# A minibinder against a Bacillota DUF5655 domain-containing protein

The starting design is a 93-residue helical minibinder that sits against a mostly loop-built surface of a DUF5655 domain-containing protein from Bacillota. All structures here are predicted, and every outcome is computed from the modelled interface rather than measured.

Target: MSERDNKLNIIEQFKILIKSIDKYDRHYYYLDLKNKKKPALIVMQLSHTGNGYINGSYVNTSAYKTTKAGDINIKNLTDAEIIQLIDEAIHNLT

Starting design: SEEDEKKAYYLLEIADDIQDFLLENGVLSEEKYKKFMKKLDKLRKTLGGNSELRKKYKKIVKYVKKIRKSDEKEALKVYKKFEKAVYEFLKVL

Predicted complex (target, then binder):
């Protein structure tokens, strides 16, 4: 099982999330917000190698290295860290 | 083939590392540029006589060089062109 496939399996356990795929087969996950017109983008650019990002706007990023935009690279995060961050984001937005 | 899949993964990891470095730092440093070029040179040595692969490879190198010369405003824009060049290479691999 590839690193990308493993991350897909973990993230897709969150049935509330809606998936989109771009032309380079990179996966994005959104949370639909009842009180807003635009869904919240939670996971970005999950690529073939397992590289990707969690949107830092919705989680506490102080324990993580972030991009200049504040997003958390998930390439080398554990399954537990990815699950915890997604759960935190969903909790903060609902 | 398994060999082609390894080449594809190798190139995609280089592309991911360039993007990560740009997102963290804004520009591509000379030190990192030299490391990425060495990794790309290893890929070049595996292409043999395939003229279409070599043409696509040269375009990938062109854009890494252009990223190196780009300031913070332009670097990610040039990265998108590099990314397209990588995927065009993968299509013929």
């Amino acid at each position: 099982m590839s690193e990308r496939d493993n991350k897909l399996n973990i993230i897709e356990q969150f049935k509330i999330l809606i998936k989109s795929i771009d032309k380079y087969d990179r996966h994005y996950y959104y949370l639909d917000l009842k009180n807003k017109k635009k869904p919240a983008l939670i996971v970005m650019q999950l690529s073939h190698t397992g590289n990707g990002y969690i949107n830092g706007s919705y989680v506490n990023t102080s324990a993580y290295k972030t991009t200049k935009a504040g997003d958390i690279n998930i390439k080398n995060l554990t399954d537990a860290e990815i699950i915890q961050l997604i759960d935190e984001a969903i909790h903060n937005l609902t | 083939s398994e060999e082609d899949e390894k080449k594809a993964y190798y190139l995609l990891e280089i592309a991911d590392d360039i993007q990560d470095f740009l997102l963290e730092n804004g520009v591509l440093s000379e030190e990192k540029y030299k490391k990425f070029m060495k990794k790309l040179d290893k890929l070049r040595k595996t292409l043999g006589g395939n003229s279409e692969l070599r043409k696509k490879y040269k375009k990938i190198v062109k854009y890494v060089k252009k990223i190196r010369k780009s300031d913070e405003k332009e670097a990610l824009k040039v990265y998108k062109k590099f990314e397209k060049a990588v995927y065009e290479f993968l299509k013929v691999l």

Binder helix 1 supplies most of the contacts. Its Tyr9 and Leu12 rest against target Thr49 and His48, and its Glu13 and Glu24 form salt bridges with target Lys75 and Lys65. Binder Asp16 hydrogen-bonds to target Thr49, Gln19 to target Gln45, and Asp20 to target Asn51, Tyr53 and Asn73, while binder Leu23 lies against target Tyr53 and Thr67. In a binder loop, Glu72 pairs with target Lys68. On helix 4, Glu83 and Tyr87 touch target Tyr24, and Glu83 also pairs with target Arg26.

Each design below makes substitutions in the parent, meaning the best binder so far.

1. Glu83Arg and Tyr87Trp, both on helix 4, send computed binding sharply down. The binder can no longer be placed on the target with confidence. Arginine puts a positive charge where glutamate pairs with target Arg26, and tryptophan needs more room than tyrosine beside target Tyr24. Either could be responsible, and neither is kept.

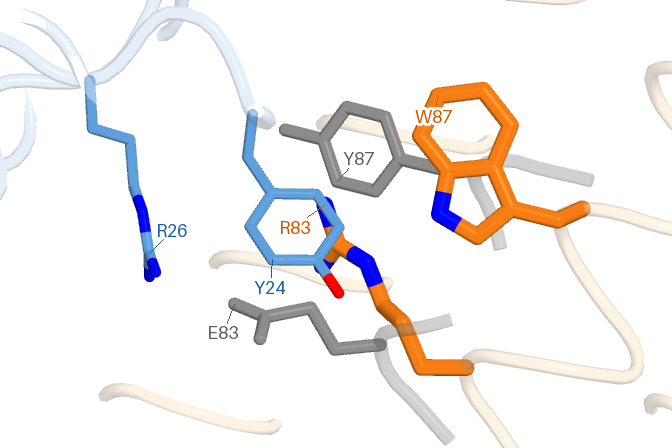
Glu83Arg and Tyr87Trp beside target Tyr24 and Arg26, with old side chains gray, new ones orange and target residues blue. Only one of the repeated predictions is pictured each time, with dashes for its possible hydrogen bonds; the text counts only contacts that most of the models share.

2. With Lys66Arg on helix 3 and Glu72Asp in a loop, computed binding goes down a long way, and no reliable pose emerges. Binder Lys66 has no stable contact in the parent, whereas Glu72 forms a salt bridge with target Lys68. The shorter aspartate may fail to reach that lysine, though the two substitutions are not tested apart. The parent stays.

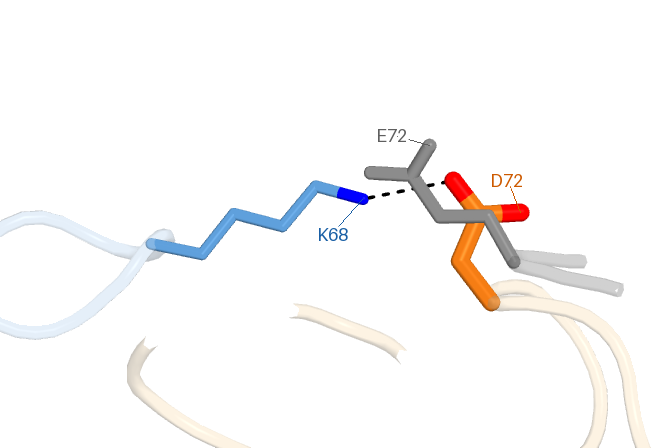
Glu72Asp with target Lys68.

3. Gln19Arg on helix 1 comes with Lys34Ala on helix 2, and computed binding goes down. Position 19 gives up its hydrogen bond to target Gln45 and brings a positive charge near target Arg26. Binder Glu24 also loses its packing against target Lys65. Position 34 makes no lasting contact in either form, so the arginine is the likelier cause. Both substitutions are dropped.

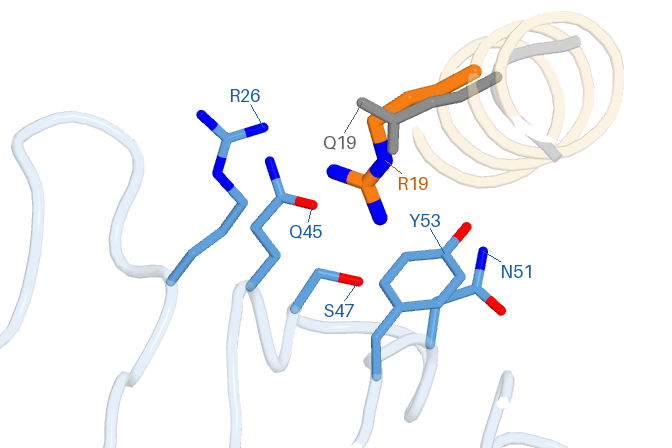
Gln19Arg among target Arg26, Gln45, Ser47, Asn51 and Tyr53.

4. Combining Tyr9Thr and Leu23Tyr on helix 1 takes computed binding far down, leaving the binder's placement uncertain. Threonine offers less surface than tyrosine to target Thr49. In the parent, Leu23 fits against target Tyr53 and Thr67 while its backbone hydrogen-bonds to that of target Lys68, a close approach that a bulky ring might prevent. The parent is unchanged.

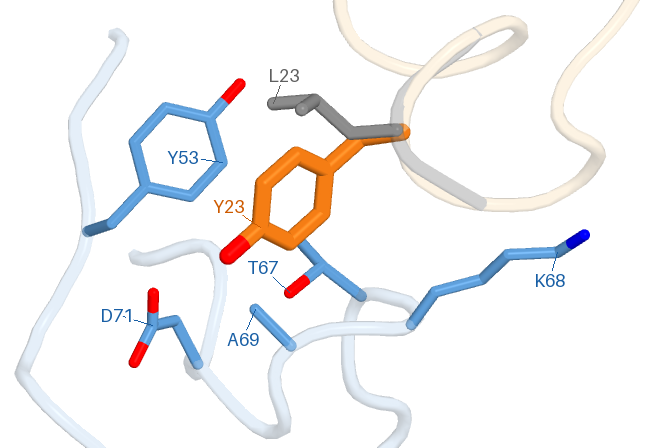
Leu23Tyr laid onto the parent's pose, near target Tyr53, Thr67 and Lys68.

5. Asp16Leu is made alone, midway along helix 1, and computed binding goes down steeply. The parent's aspartate hydrogen-bonds to target Thr49 and touches target Asn51. Leucine is similarly branched but has no polar side-chain atoms. The design has no dependable pose and is discarded, which suggests that this spot needs a hydrogen-bond acceptor.

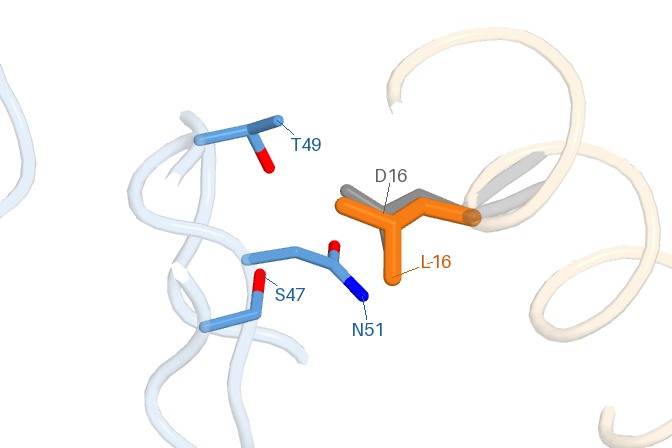
Asp16Leu overlaid on the parent's pose, with target Ser47, Thr49 and Asn51.

6. With Tyr9Phe and Leu12Glu on helix 1, computed binding goes up. Phenylalanine keeps the contact with target Thr49 and also reaches target His48. Glutamate lies against His48 as leucine does, but adds a hydrogen bond to it. A carboxylate is a natural partner for a histidine ring, so that bond plausibly helps, although the gain belongs to the pair. This design becomes the parent.

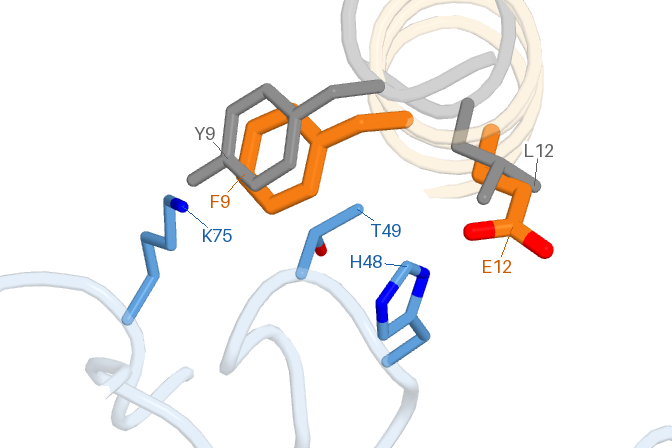
Tyr9Phe and Leu12Glu with target His48, Thr49 and Lys75.

7. Glu12Arg on helix 1 and Glu30Asp on helix 2 drive computed binding far down, with no trustworthy pose. Binder Glu30 has no regular contact with the target, which points toward position 12. There, a long cationic hydrogen-bond donor replaces the acceptor that engages target His48, probably a poor exchange. The parent keeps both glutamates.

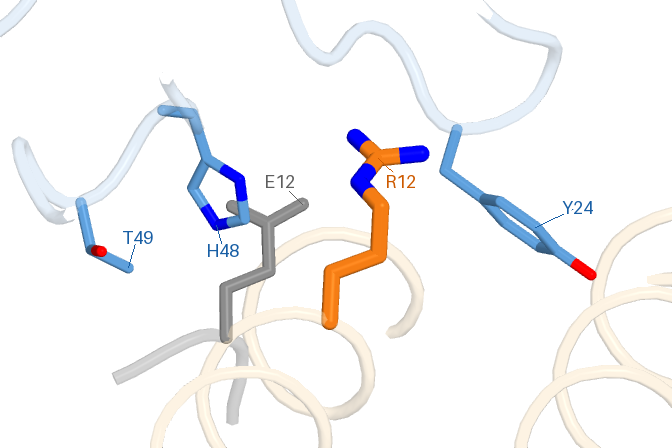
Glu12Arg near target Tyr24, His48 and Thr49.

8. Helix 1 takes Phe9Met and Glu24Arg, and computed binding goes down heavily. The prediction does not settle on a bound arrangement. Methionine removes the ring beside target His48 and Thr49, while arginine would face target Lys65 with a like charge in place of a salt bridge. Repulsion is a reasonable explanation, but the lost ring may also matter. Neither is carried forward.

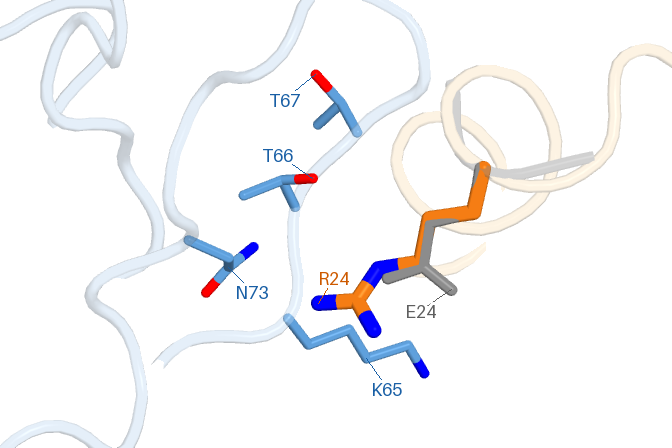
Glu24Arg placed on the parent's pose, beside target Lys65, Thr66, Thr67 and Asn73.

9. Lys84Glu and Lys91Glu reverse two charges on helix 4, and computed binding goes up. Direct contacts do not explain this: position 84 only grazes target Tyr24 before and after, and position 91 has no consistent partner. A more negative binder may better suit a site lined with lysines and an arginine. Both substitutions pass into the new parent.

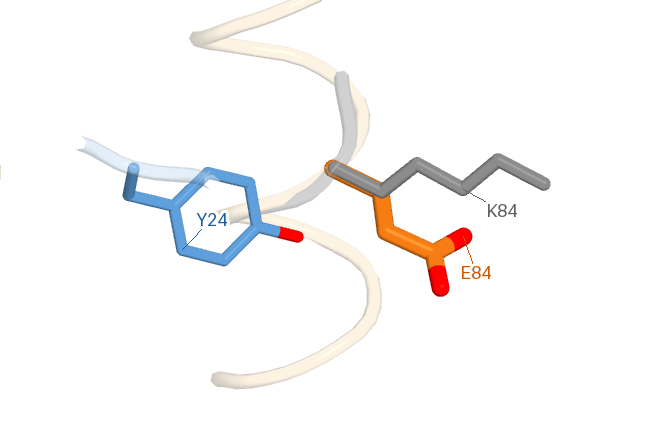
Lys84Glu next to target Tyr24.

10. When Leu28Phe in a loop is paired with Glu83Asp on helix 4, computed binding goes down markedly and the pose becomes unreliable. Binder Leu28 makes no sustained target contact in the parent. Aspartate at 83 keeps the charge but is one carbon shorter, perhaps too short to lie against target Tyr24 and reach target Arg26. An effect of phenylalanine on the binder's loop cannot be excluded. The parent stands.

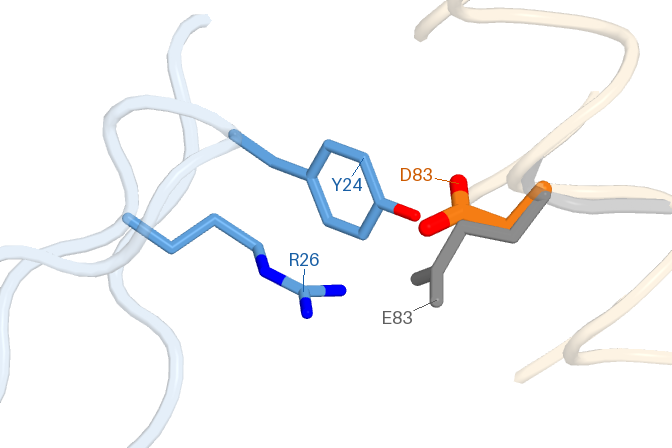
Glu83Asp superimposed on the parent's pose, with target Tyr24 and Arg26.

11. Phe9Tyr and Glu12Leu restore the starting residues on helix 1, and computed binding goes down. Either ring touches target Thr49, and leucine still meets target His48, but the hydrogen bond to that histidine disappears. So does one that binder Asp16 makes to target Ser47 in the current parent. The result agrees with design 6, again without separating the two positions, so Phe9 and Glu12 stay.

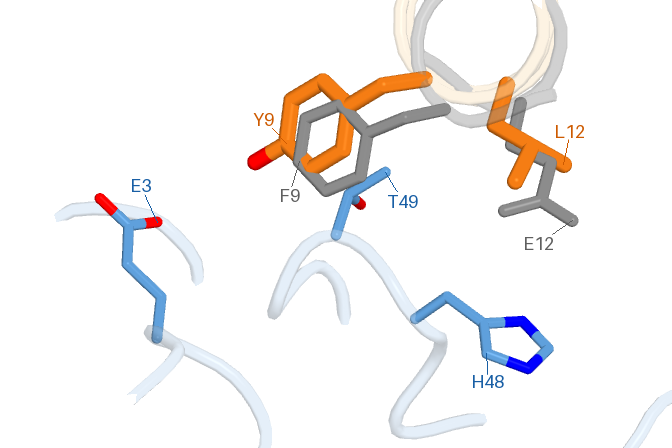
Phe9Tyr and Glu12Leu with target Glu3, His48 and Thr49.

12. On its own, Gln19Glu on helix 1 brings computed binding sharply down. The hydrogen bond to target Gln45 survives, so the local contacts do not account for the loss. Elsewhere, binder Lys80 now sits near the like charge of target Arg26. That may contribute, as may the cost of partly shielding a carboxylate from water. The parent is retained.

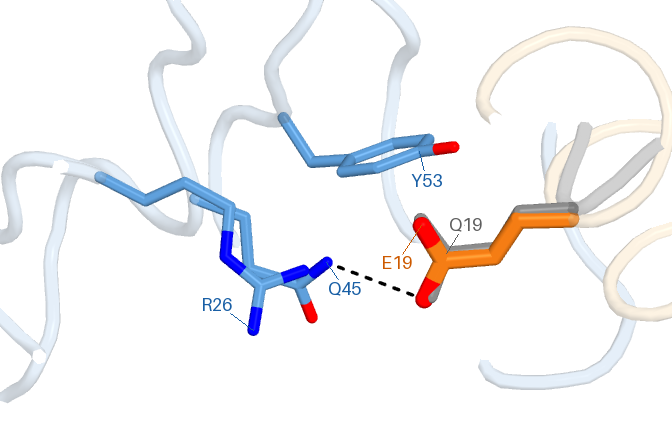
Gln19Glu beside target Arg26, Gln45 and Tyr53.

13. With Gln19Tyr at the same position, computed binding goes up. Tyrosine preserves the hydrogen bond to target Gln45 and adds packing against both that residue and target Tyr53. This apparently outweighs the loss of binder Asp20's hydrogen bond to target Asn51. Taken with the arginine and glutamate results, it suggests a preference for an uncharged polar side chain with a broad surface. This design is the new parent.

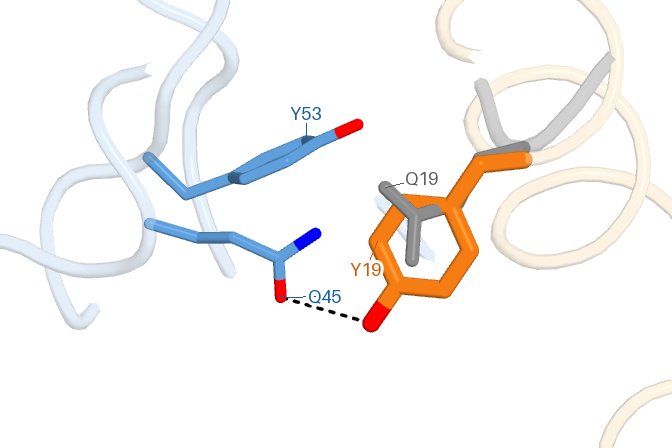
Gln19Tyr with target Gln45 and Tyr53.

14. Glu83Phe is the only substitution, on helix 4, and computed binding goes down by a wide margin. Phenylalanine still rests on target Tyr24 but cannot form the salt bridge with target Arg26. Binder Asp20 regains its hydrogen bond to target Asn51, which does not make up the difference. This is the clearest sign that position 83 needs its charge as well as its packing, and the glutamate stays.

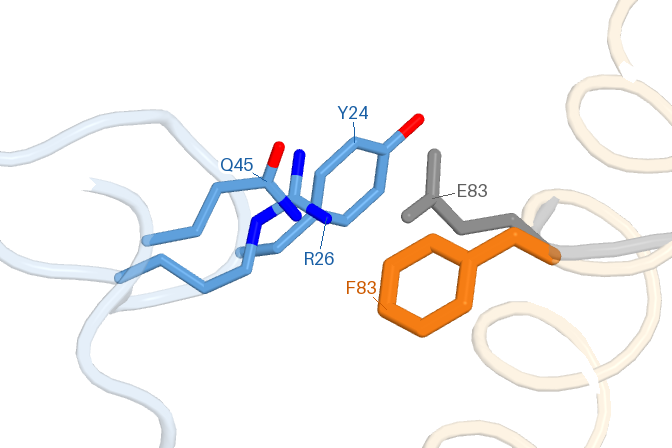
Glu83Phe near target Tyr24, Arg26 and Gln45.

15. Glu13Arg and Asp20Asn replace two acids on helix 1, and computed binding goes far down, with no convincing pose. In the parent, Glu13 touches target Thr49 and pairs with target Lys75, which arginine would be expected to repel. Binder Asp20 hydrogen-bonds to target Tyr53 and Asn73, and a neutral amide may do so less well. Their separate effects are unknown, and both substitutions are set aside.

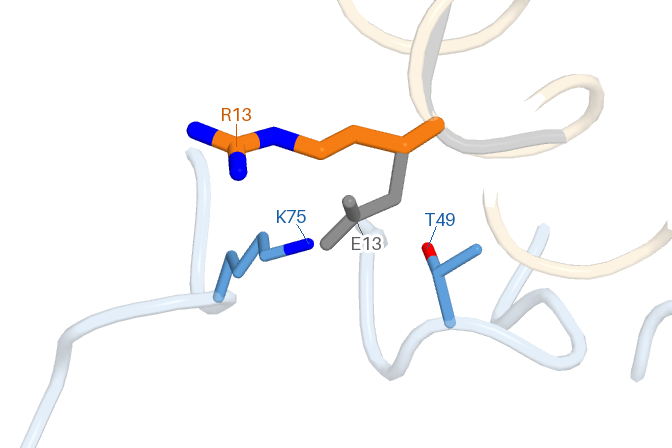
Glu13Arg laid onto the parent's pose, with target Thr49 and Lys75.

16. After Phe9Ala and Asp16Leu on helix 1, computed binding goes down steeply and the binder lacks a well-defined placement. Alanine removes the ring that meets target Thr49, and leucine cannot reproduce aspartate's hydrogen bonds to target Ser47 and Thr49. Asp16Leu alone causes a large drop in design 5, so this result says little about alanine at position 9. The parent remains.

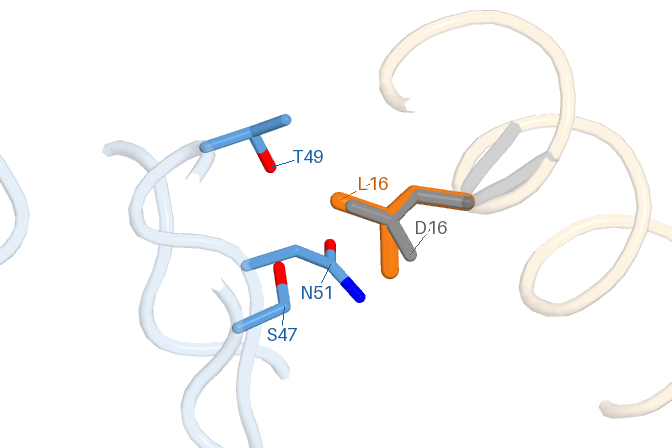
Asp16Leu set on the parent's pose, beside target Ser47, Thr49 and Asn51.

Design 13 is the best overall, carrying Tyr9Phe, Leu12Glu, Gln19Tyr, Lys84Glu and Lys91Glu. Its computed binding is far above that of the starting design, and its interface is predicted with confidence.

Final design: SEEDEKKAFYLEEIADDIYDFLLENGVLSEEKYKKFMKKLDKLRKTLGGNSELRKKYKKIVKYVKKIRKSDEKEALKVYKKFEEAVYEFLEVL

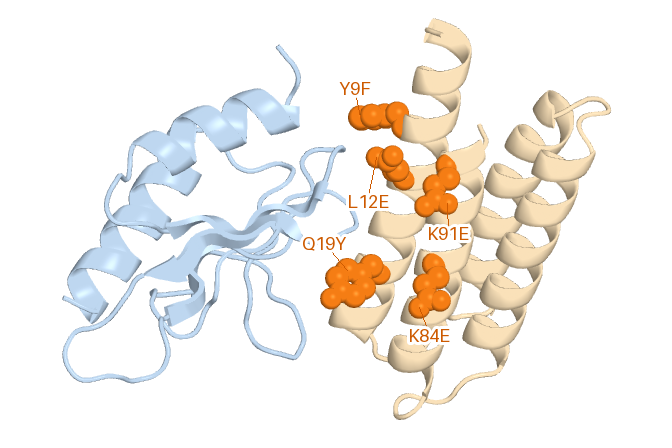
The whole final complex, with the target pale blue, the binder pale orange and side chains that differ from the start as orange spheres.

For this target, the predictions favor an acidic binder face with a few well-fitted nonpolar and aromatic side chains. Single substitutions give the firmest guidance. They support aspartate at binder position 16 for hydrogen bonds to target Ser47 and Thr49, tyrosine at 19 against target Gln45 and Tyr53, and glutamate at 83 opposite target Arg26.

Paired substitutions support the rest less directly. They favor phenylalanine at 9 together with glutamate at 12, beside target Thr49 and His48, and glutamates at 13, 24 and 72 to meet target Lys75, Lys65 and Lys68. They also argue for keeping binder Asp20 for its hydrogen bonds and binder Leu23 and Tyr87 for packing. Glutamates at 84 and 91 jointly raise computed binding despite little direct contact.

The predictions disfavor arginine in place of the interface acids, hydrophobic replacements at 16 or 83, and either charge at 19, so added acidity does not help everywhere. More tentatively, they warn against shortening glutamate to aspartate at 72 or 83 and against enlarging the side chains at 23 or 87.